The target, 5-formyltetrahydrofolate cyclo-ligase from Planctomycetota: MEKAQAREEIARRLAELSAEQRRAASERIRRLVADLPEFQRARTVLLFLSIADEVDTLPIIADALAAGKTVAVPKVDRRRRAMDAVVLRDLSSDLAPGVFGILEPHGSEVIEPAAIDFVLVPARGFDRAGNRLGRGGGYYDRYMASPGFHAIRCGVAFAAQVLDAIPHGLHDLPVHLLVTEEGATRFAS
The starting binder, a minibinder of 67 residues: RKETANMTKKELMKAFKQFNAYFDKKLEKDYDENPDDDDDDDDYIDDEIWDAFISIAFEFKELYDAQ

This is the structural model for those sequences.
Amino acid sequence: MEKAQAREEIARRLAELSAEQRRAASERIRRLVADLPEFQRARTVLLFLSIADEVDTLPIIADALAAGKTVAVPKVDRRRRAMDAVVLRDLSSDLAPGVFGILEPHGSEVIEPAAIDFVLVPARGFDRAGNRLGRGGGYYDRYMASPGFHAIRCGVAFAAQVLDAIPHGLHDLPVHLLVTEEGATRFAS
Amino acid sequence: RKETANMTKKELMKAFKQFNAYFDKKLEKDYDENPDDDDDDDDYIDDEIWDAFISIAFEFKELYDAQ
């Protein structure tokens, strides 16, 4: 299966989910992430800000803040095909619409890649070996190539986004963990 | 690879930052020259060039992390 075919299949599956199914699944995923020992012991976390068609990550960010973790969110630079991990302290005051209306942090306080203990990794889909089909652009692949980066890599996805196998490149790092509304899966590192 | 094997962590990080700055310039130039070649998540640089730069970045990371 080629990447384009995999993206089309995932899009078809996602289109079948109702808003209520997505909300219920996101809430179950929130609870499963909160119960991960890897998340619980992480002091510094990098958590992406989801868009409408993704698992809702705002409650996960809120849980991390309430637990006193240092929370970073990505701030994207499309010209460099890169991102920085920017500190977020308050959901209500630290975010504003950015490129394409997607929420971004206001602040300029950057966390070094080596300081991050746990990262939520966005993807269009995953397979049953923990490989990722990215949304394109390679932002996370570049970021995770940073010297000293050692974070636990956790994917979150609706079960509909999981395929049996997807194509992946030499430097497409798999996730260590995948959480769907059906449960948490740990992969061999 | 062999040329970076004897470097300290500090020297490796400096070299990586210089490489990364070079990579940024190449990506910025490609982006600026292809303003209409846009997909929501896609880059504007050639995939082959992207893969080469990412491979070099991982090589720096491996050397740095082994120190």

Every structure, contact and binding effect described here is computed, not measured. Whether any of these designs binds in reality is unknown.

The target site is rich in positive charge. Arg78, Arg79, Arg80 and Arg81 line one side, and Arg142 sits near the middle. Beyond it lies a less charged patch of Ala145, Ser146, Pro147, Gly148, Phe149, His171 and Leu173. The binder lays two helices across this surface. Helix 1 brings acids and aromatics to the arginines, helix 2 covers Arg142 and the less charged patch, and an acidic loop joins them. Each step below changes the best design so far, called the baseline.

What does p.Phe16Ile/p.Asp24Asn do to the starting design? Both residues are in the binder's helix 1. Phe16 rests against target Pro147, while Asp24 lies on Arg80 and forms salt bridges with Arg80 and Arg142.

Computed binding goes down by a large margin, so the baseline stays as it is. The model no longer places the binder reliably, which leaves no new contacts to read. Asn24 has no charge to offer two arginines, a plausible part of the loss, but the two mutations are not separated here.

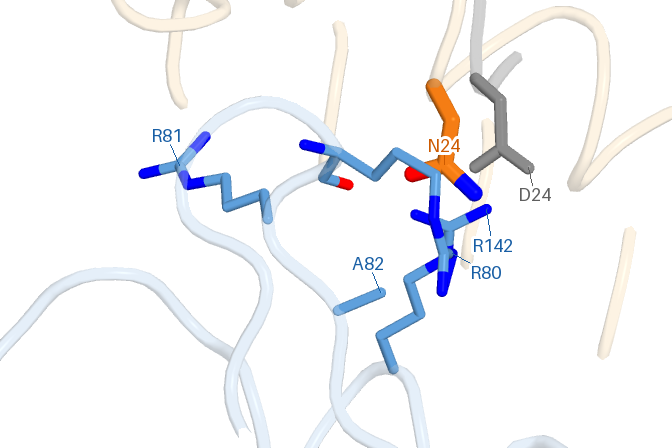
Close-up of p.Asp24Asn laid onto the earlier design's pose, with the old side chain gray, the new one orange, and target Arg80, Arg81, Ala82 and Arg142 blue. Each close-up shows one of several predicted models, with close polar atoms joined by dashes; the text counts only contacts that most of the models share.

How does the same baseline respond to p.Glu28Lys/p.Asp41Ser? Glu28, in helix 1, lies along target Arg79 and Arg80 and shares a backbone-to-backbone hydrogen bond with Arg79. Asp41, in the loop, leans on Arg135 and Gly136.

By the score, the pair is level with the baseline, which is kept. Lys28 retains all of Glu28's contacts, whereas Ser41 has no lasting contact with the target. Glu28 makes no salt bridge in this baseline, which may be why losing its negative charge costs so little.

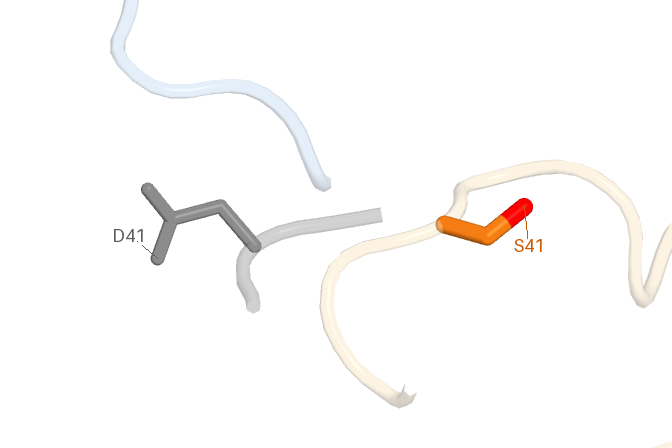
Close-up of p.Asp41Ser, the old binder laid onto the new pose, with no target residue close enough to be drawn.

Does p.Glu28Lys/p.Asp47Tyr/p.Ile54Leu shift the prediction? Glu28 has the contacts just described. Asp47, early in helix 2, has no lasting contact with the target, and Ile54, further along that helix, sits against target Arg142 and His171.

The change is negligible, and the baseline carries on. Lys28 again keeps its predecessor's contacts, Tyr47 finds no partner, and Leu54 holds Arg142 and His171 while also reaching Asp141. Leucine and isoleucine are alike in size and greasiness, which probably explains the calm at position 54.

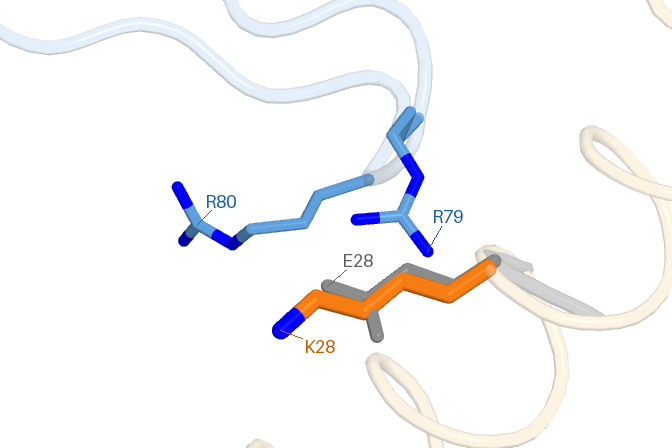
Close-up of p.Glu28Lys with target Arg79 and Arg80.

What follows from p.Tyr31Glu/p.Trp50Tyr? Tyr31, late in helix 1, lies over target Arg78 and Arg79. Trp50, in helix 2, covers Arg81, Gly138 and Arg142.

This double mutant is predicted to bind worse, and the baseline is unchanged. No trustworthy placement comes out of the model, so the contacts cannot say why. Both mutations trim aromatic surface that had been lying on arginines, a likely cost, though the step cannot tell which one matters more.

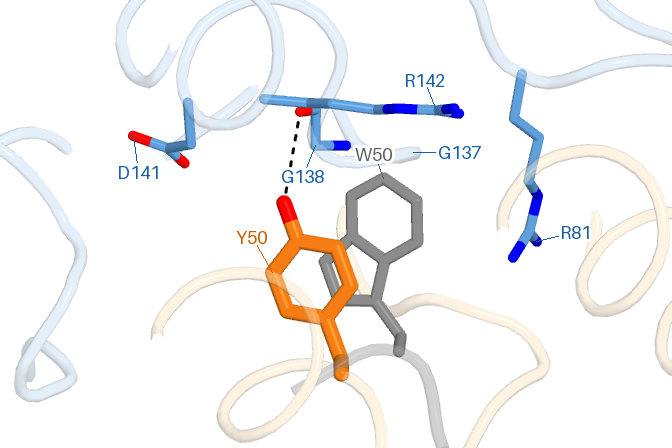
Close-up of p.Trp50Tyr with target Arg81, Gly137, Gly138, Asp141 and Arg142.

And p.Asp24Glu/p.Asp41Arg? Asp24 holds its salt bridges to target Arg80 and Arg142, and Asp41 leans on Arg135 and Gly136.

The pair is inferior by the score and is not carried forward. Glu24 keeps both salt bridges and now also lies against Arg142. Arg41 turns to Phe100 and ends up near Arg135. Elsewhere, binder Glu28 trades its backbone hydrogen bond for a salt bridge with Arg79, and binder Lys61 loses touch with Phe149. Repulsion between Arg41 and Arg135 is a reasonable suspect, but not an isolated one.

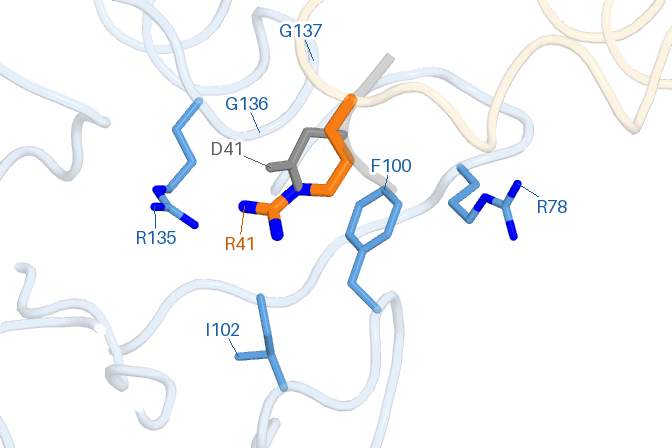
Close-up of p.Asp41Arg with target Arg78, Phe100, Ile102, Arg135, Gly136 and Gly137.

Can the loop take p.Asp42Lys, a full reversal of charge? Asp42 makes only glancing contact with target Gly136 and Gly137.

Computed binding holds steady, and the baseline remains. Lys42 has no lasting contact with the target. With so little contact to begin with, there was probably little to lose.

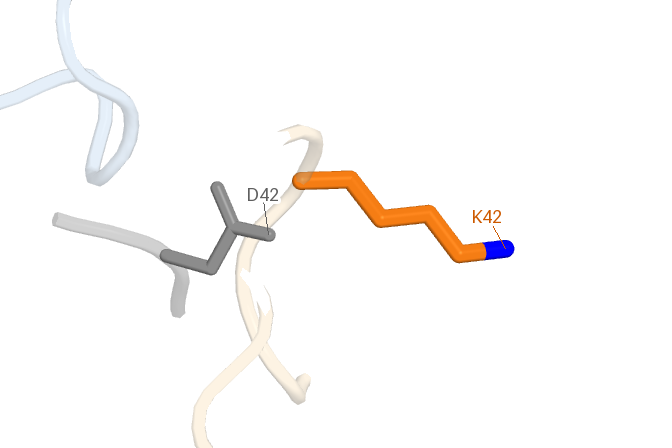
Close-up of p.Asp42Lys, the old binder laid onto the new pose, with no target residue close enough to be drawn.

What becomes of helix 2 under p.Asp47Leu/p.Ser55Gln/p.Ala57Trp? Asp47 is free of the target. Ser55 makes a hydrogen bond to target His171, and Ala57 just grazes Ala145.

The triple mutant is predicted to bind much worse, so the baseline stands. Its pose is too uncertain for contacts to be read. Gln55 and Trp57 are both bulkier than the small residues they replace, and crowding against the target is a fair guess; the blame cannot be divided among the three.

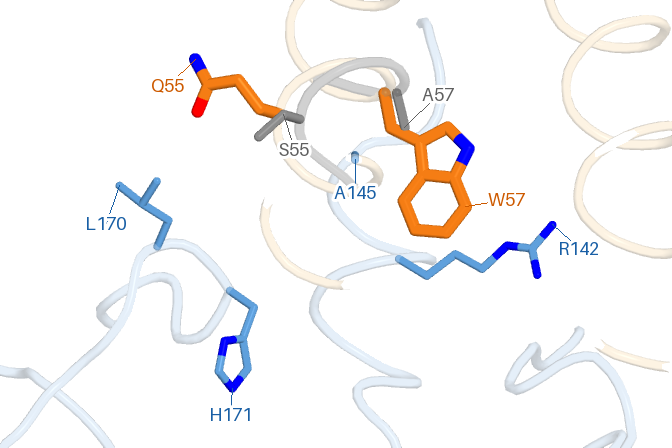
Close-up of p.Ala57Trp and p.Ser55Gln with target Arg142, Ala145, Leu170 and His171.

How does p.Phe23Pro/p.Glu28Leu/p.Lys61Gln fare? Phe23, in helix 1, lightly brushes target Arg142. Glu28 lies along Arg79 and Arg80, with its backbone hydrogen bond to Arg79. Lys61, in helix 2, rests on Ala145, Ser146, Pro147 and Phe149, and its side chain hydrogen-bonds to the backbone of Phe149.

Computed binding drops steeply, and the baseline is retained. Once more the model offers no dependable pose. Proline fits poorly inside a helix, so Pro23 may well disturb helix 1, but the other two mutations are not cleared.

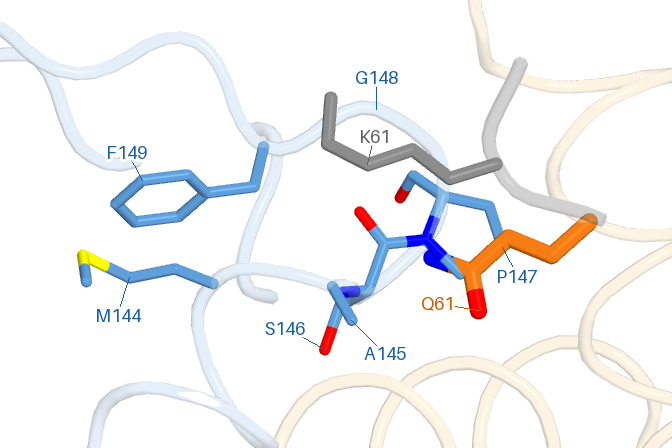
Close-up of p.Lys61Gln laid onto the earlier design's pose, with target Met144, Ala145, Ser146, Pro147, Gly148 and Phe149.

What does p.Asp24Glu/p.Phe53Tyr/p.Ile54Met bring? Asp24 pairs with target Arg80 and Arg142. Phe53, in helix 2, has no lasting contact with the target, and its neighbor Ile54 sits against Arg142 and His171.

The triple mutant is predicted to bind better and becomes the baseline. Glu24 keeps its salt bridges and adds contact with Arg142. Tyr53 both hydrogen-bonds to Arg142 and lies against it, and Met54 reaches Asp141 as well as its old partners. Binder Glu28 gains a salt bridge with Arg79, while Trp50 lets go of Arg81 and Lys61 of Phe149. Tyrosine's hydroxyl, absent from phenylalanine, probably helps at Arg142, though each mutation's share is unknown.

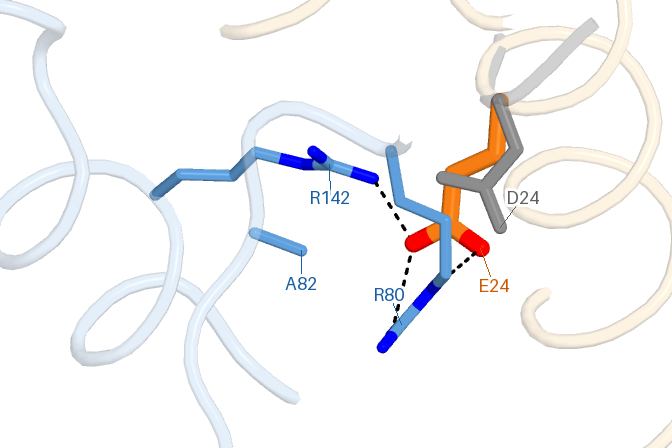
Close-up of p.Asp24Glu with target Arg80, Ala82 and Arg142.

On this new baseline, what does p.Phe16Ile do by itself? Phe16 still rests on target Pro147.

It is inferior by the score, and the baseline does not move. Ile16 still meets Pro147, and binder Trp50 regains Arg81. However, Phe23 loses Arg142, Lys61 loses Pro147 and Tyr64 loses Gly148. Isoleucine has no flat aromatic face to lay on the proline, which may make for a weaker anchor.

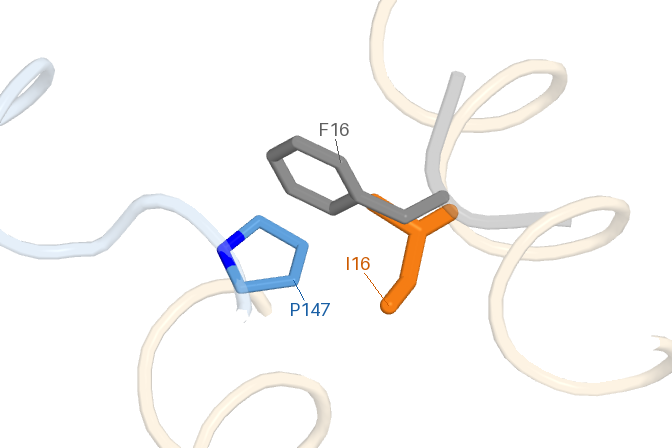
Close-up of p.Phe16Ile with target Pro147.

What if Glu28 gives up its charge, as p.Glu28Asn? In this baseline Glu28 lies on target Arg79 and Arg80 and has a salt bridge with Arg79.

Computed binding goes down, and Glu28 is kept. Asn28 touches only Arg79. A neutral side chain cannot replace the salt bridge, the likely reason for the loss. Lys28 cost little earlier, but in a baseline where Glu28 had no salt bridge.

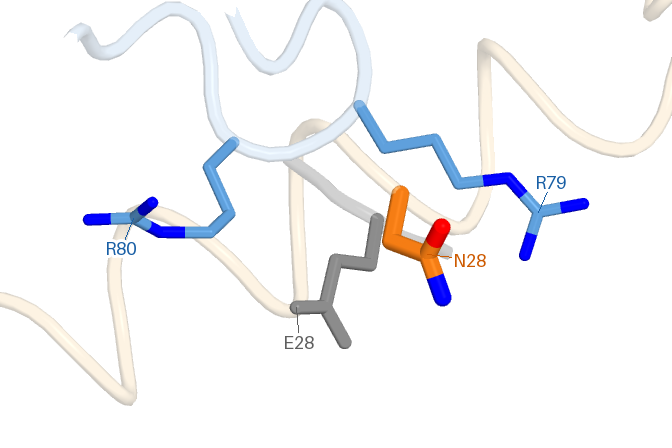
Close-up of p.Glu28Asn with target Arg79 and Arg80.

Does the interface accept p.Met54Ile/p.Phe58Leu? Met54 touches target Asp141, Arg142 and His171. Phe58, one turn further along helix 2, fills in against Ala145, His171 and Leu173.

The pair is predicted to bind worse, leaving the baseline in place. Ile54 keeps every partner Met54 had, and binder Lys61 picks up Phe149, but Leu58 holds only Ala145. Leucine is smaller than phenylalanine and lacks its ring, so position 58 looks the likelier source of the loss, without proof from this step.

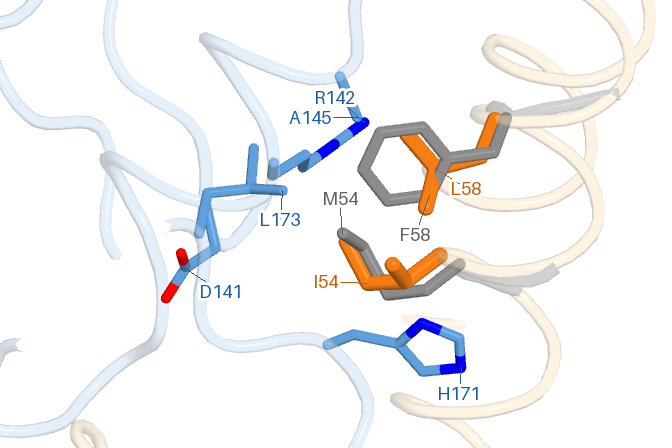
Close-up of p.Met54Ile and p.Phe58Leu with target Asp141, Arg142, Ala145, His171 and Leu173.

What happens when the loop receives p.Asp39Pro? Asp39 has only a passing contact with target Arg78.

The mutant is superior by the score and is the baseline from here on. Pro39 sits against Arg78, and its backbone hydrogen-bonds to Arg81. Its neighbors Asp38 and Asp40 both form salt bridges with Arg78, and Asp40 adds a backbone-to-backbone hydrogen bond with Gly137. Proline is rigid, so it may hold the loop in a shape that suits these contacts.

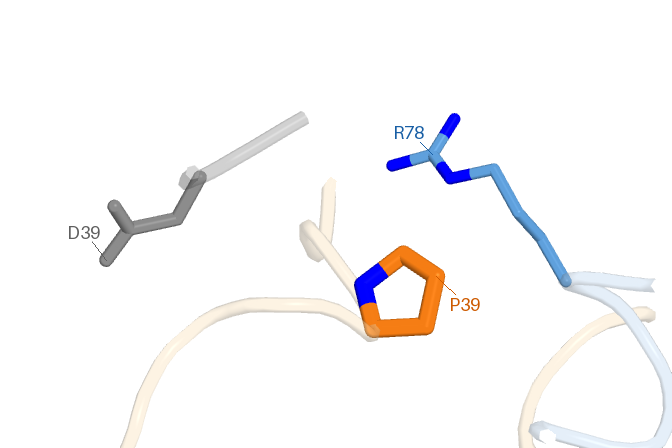
Close-up of p.Asp39Pro, the old binder laid onto the new pose, with target Arg78.

How does p.Tyr53Arg score? Tyr53 hydrogen-bonds to target Arg142 and lies against it.

Much lower: predicted binding falls sharply, and Tyr53 stays. Arg53 is left close to Arg142, two positive charges side by side. Around it, binder Asn20 loses its hydrogen bond to Arg142, and Phe23 and Glu24 no longer lie against that residue. Leu27 gains Arg80 and Arg81, and Glu28 regains a backbone hydrogen bond with Arg79, without making up the difference. Charge repulsion is the likely cause.

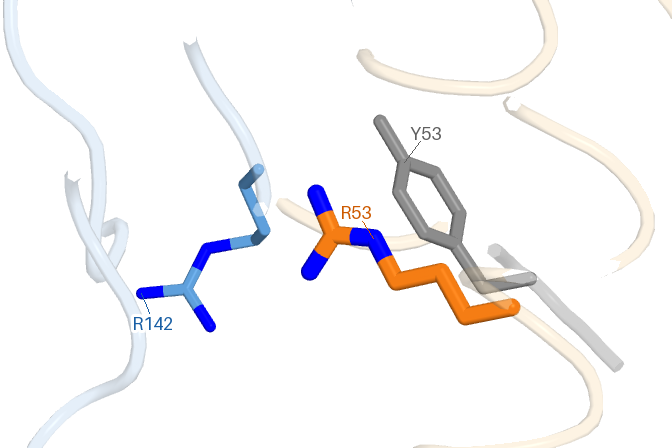
Close-up of p.Tyr53Arg with target Arg142.

What is the effect of p.Ser55Pro/p.Ala57Lys? Ser55 hydrogen-bonds to target His171, and Ala57 grazes Ala145.

This pair is predicted to bind far worse, and the baseline holds. Pro55 rests on His171 without the hydrogen bond. Lys57 lies on Ala145 and Ser146 and its side chain hydrogen-bonds to the backbone of Arg142, yet it also sits near that arginine's like charge. In the loop, Pro39 loses its bond to Arg81, and Asp40 loses those to Gly137 and Tyr139; Leu27 gains Arg81. A proline within helix 2 may be the larger fault, but the two are not separated.

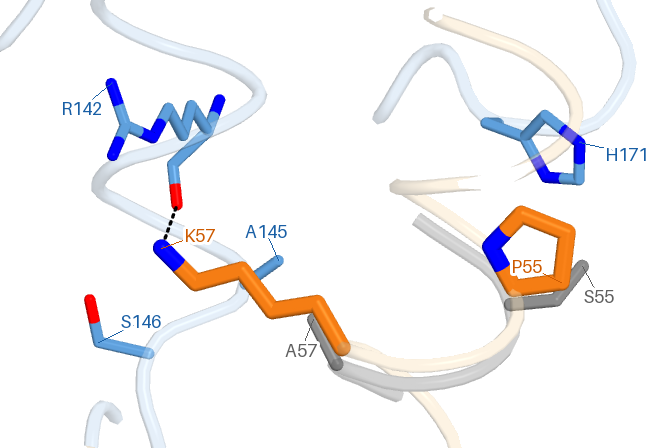
Close-up of p.Ala57Lys and p.Ser55Pro with target Arg142, Ala145, Ser146 and His171.

Is there any response to p.Ile45Leu/p.Gln67Lys? Ile45, at the end of the loop, sits against target Arg81. Gln67, the last residue, has no lasting contact with the target.

Hardly any: the score is about even, and the baseline continues. Leu45 only skims Arg81, and Lys67 remains free. Binder Asp41 loses a backbone hydrogen bond to Arg81, while Leu27 gains Arg80. The close likeness of isoleucine and leucine probably keeps the effect small.

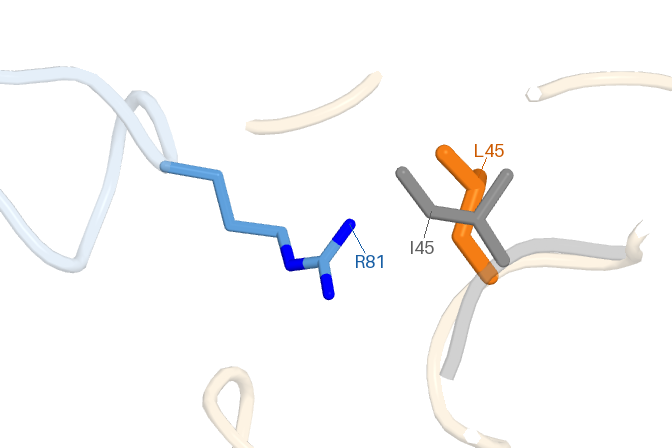
Close-up of p.Ile45Leu with target Arg81.

What can p.Ile56Lys/p.Glu62Arg do, when neither Ile56 nor Glu62, both in helix 2, has lasting contact with the target?

Computed binding goes up, and the double mutant becomes the baseline. Lys56 and Arg62 have no lasting contact with the target either, so the contacts do not explain the gain, and the step does not show which mutation brings it.

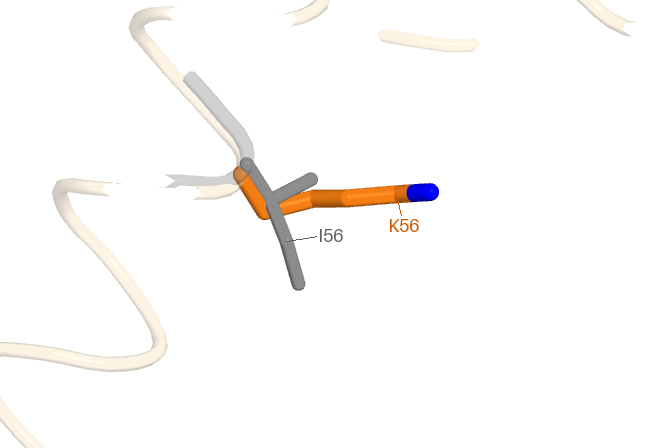
Close-up of p.Ile56Lys, with no target residue close enough to be drawn.

Which design is best overall? It is this last one, which differs from the start by p.Asp24Glu/p.Asp39Pro/p.Phe53Tyr/p.Ile54Met/p.Ile56Lys/p.Glu62Arg. It is predicted to bind far better than the starting design, and the model is confident of its interface.

The best design's sequence: RKETANMTKKELMKAFKQFNAYFEKKLEKDYDENPDDDPDDDDYIDDEIWDAYMSKAFEFKRLYDAQ

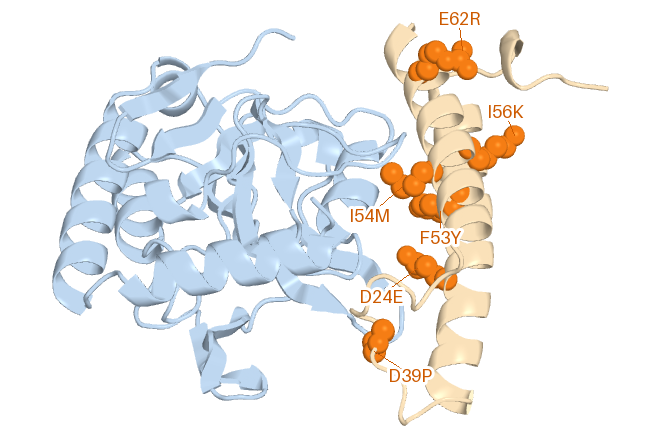
The whole final complex, target pale blue and binder pale orange, with the side chains that differ from the start as orange spheres.

What, then, does this target want from a binder? Above all, the predictions favor negative charge facing the arginines. In the final model, Glu24 pairs with Arg80 and Arg142, Glu28 and Asp32 with Arg79, and Asp38 and Asp40 with Arg78. Position 28 carries a caveat: asparagine is worse where the glutamate has its salt bridge, but lysine is neutral where it has none.

Arg142 also favors an aromatic side chain with a polar group. Tyr53 arrives in a winning trio, and arginine in its place is heavily penalized. Phe16 suits Pro147 better than isoleucine does. Large aromatics at 31, 50 and 58 look useful too, though each was tested only alongside another mutation. Position 54 wants a greasy side chain and seems relaxed about which one.

Small residues are the safer choice at 55 and 57, since every combination that replaced them does far worse. Lys61, which bonds to the backbone of Phe149, also looks worth keeping, on thinner evidence. In the loop, Pro39 is favored, while 41 and 42 each tolerate a change that gives up their slight early contacts.

What should be avoided? Positive charge beside Arg142 is the clearest hazard, and beside Arg135 a suspected one. Proline inside either helix appears only in designs that do far worse, always with other mutations. Finally, the gain from Lys56 and Arg62 is a reminder that contacts alone do not account for every prediction.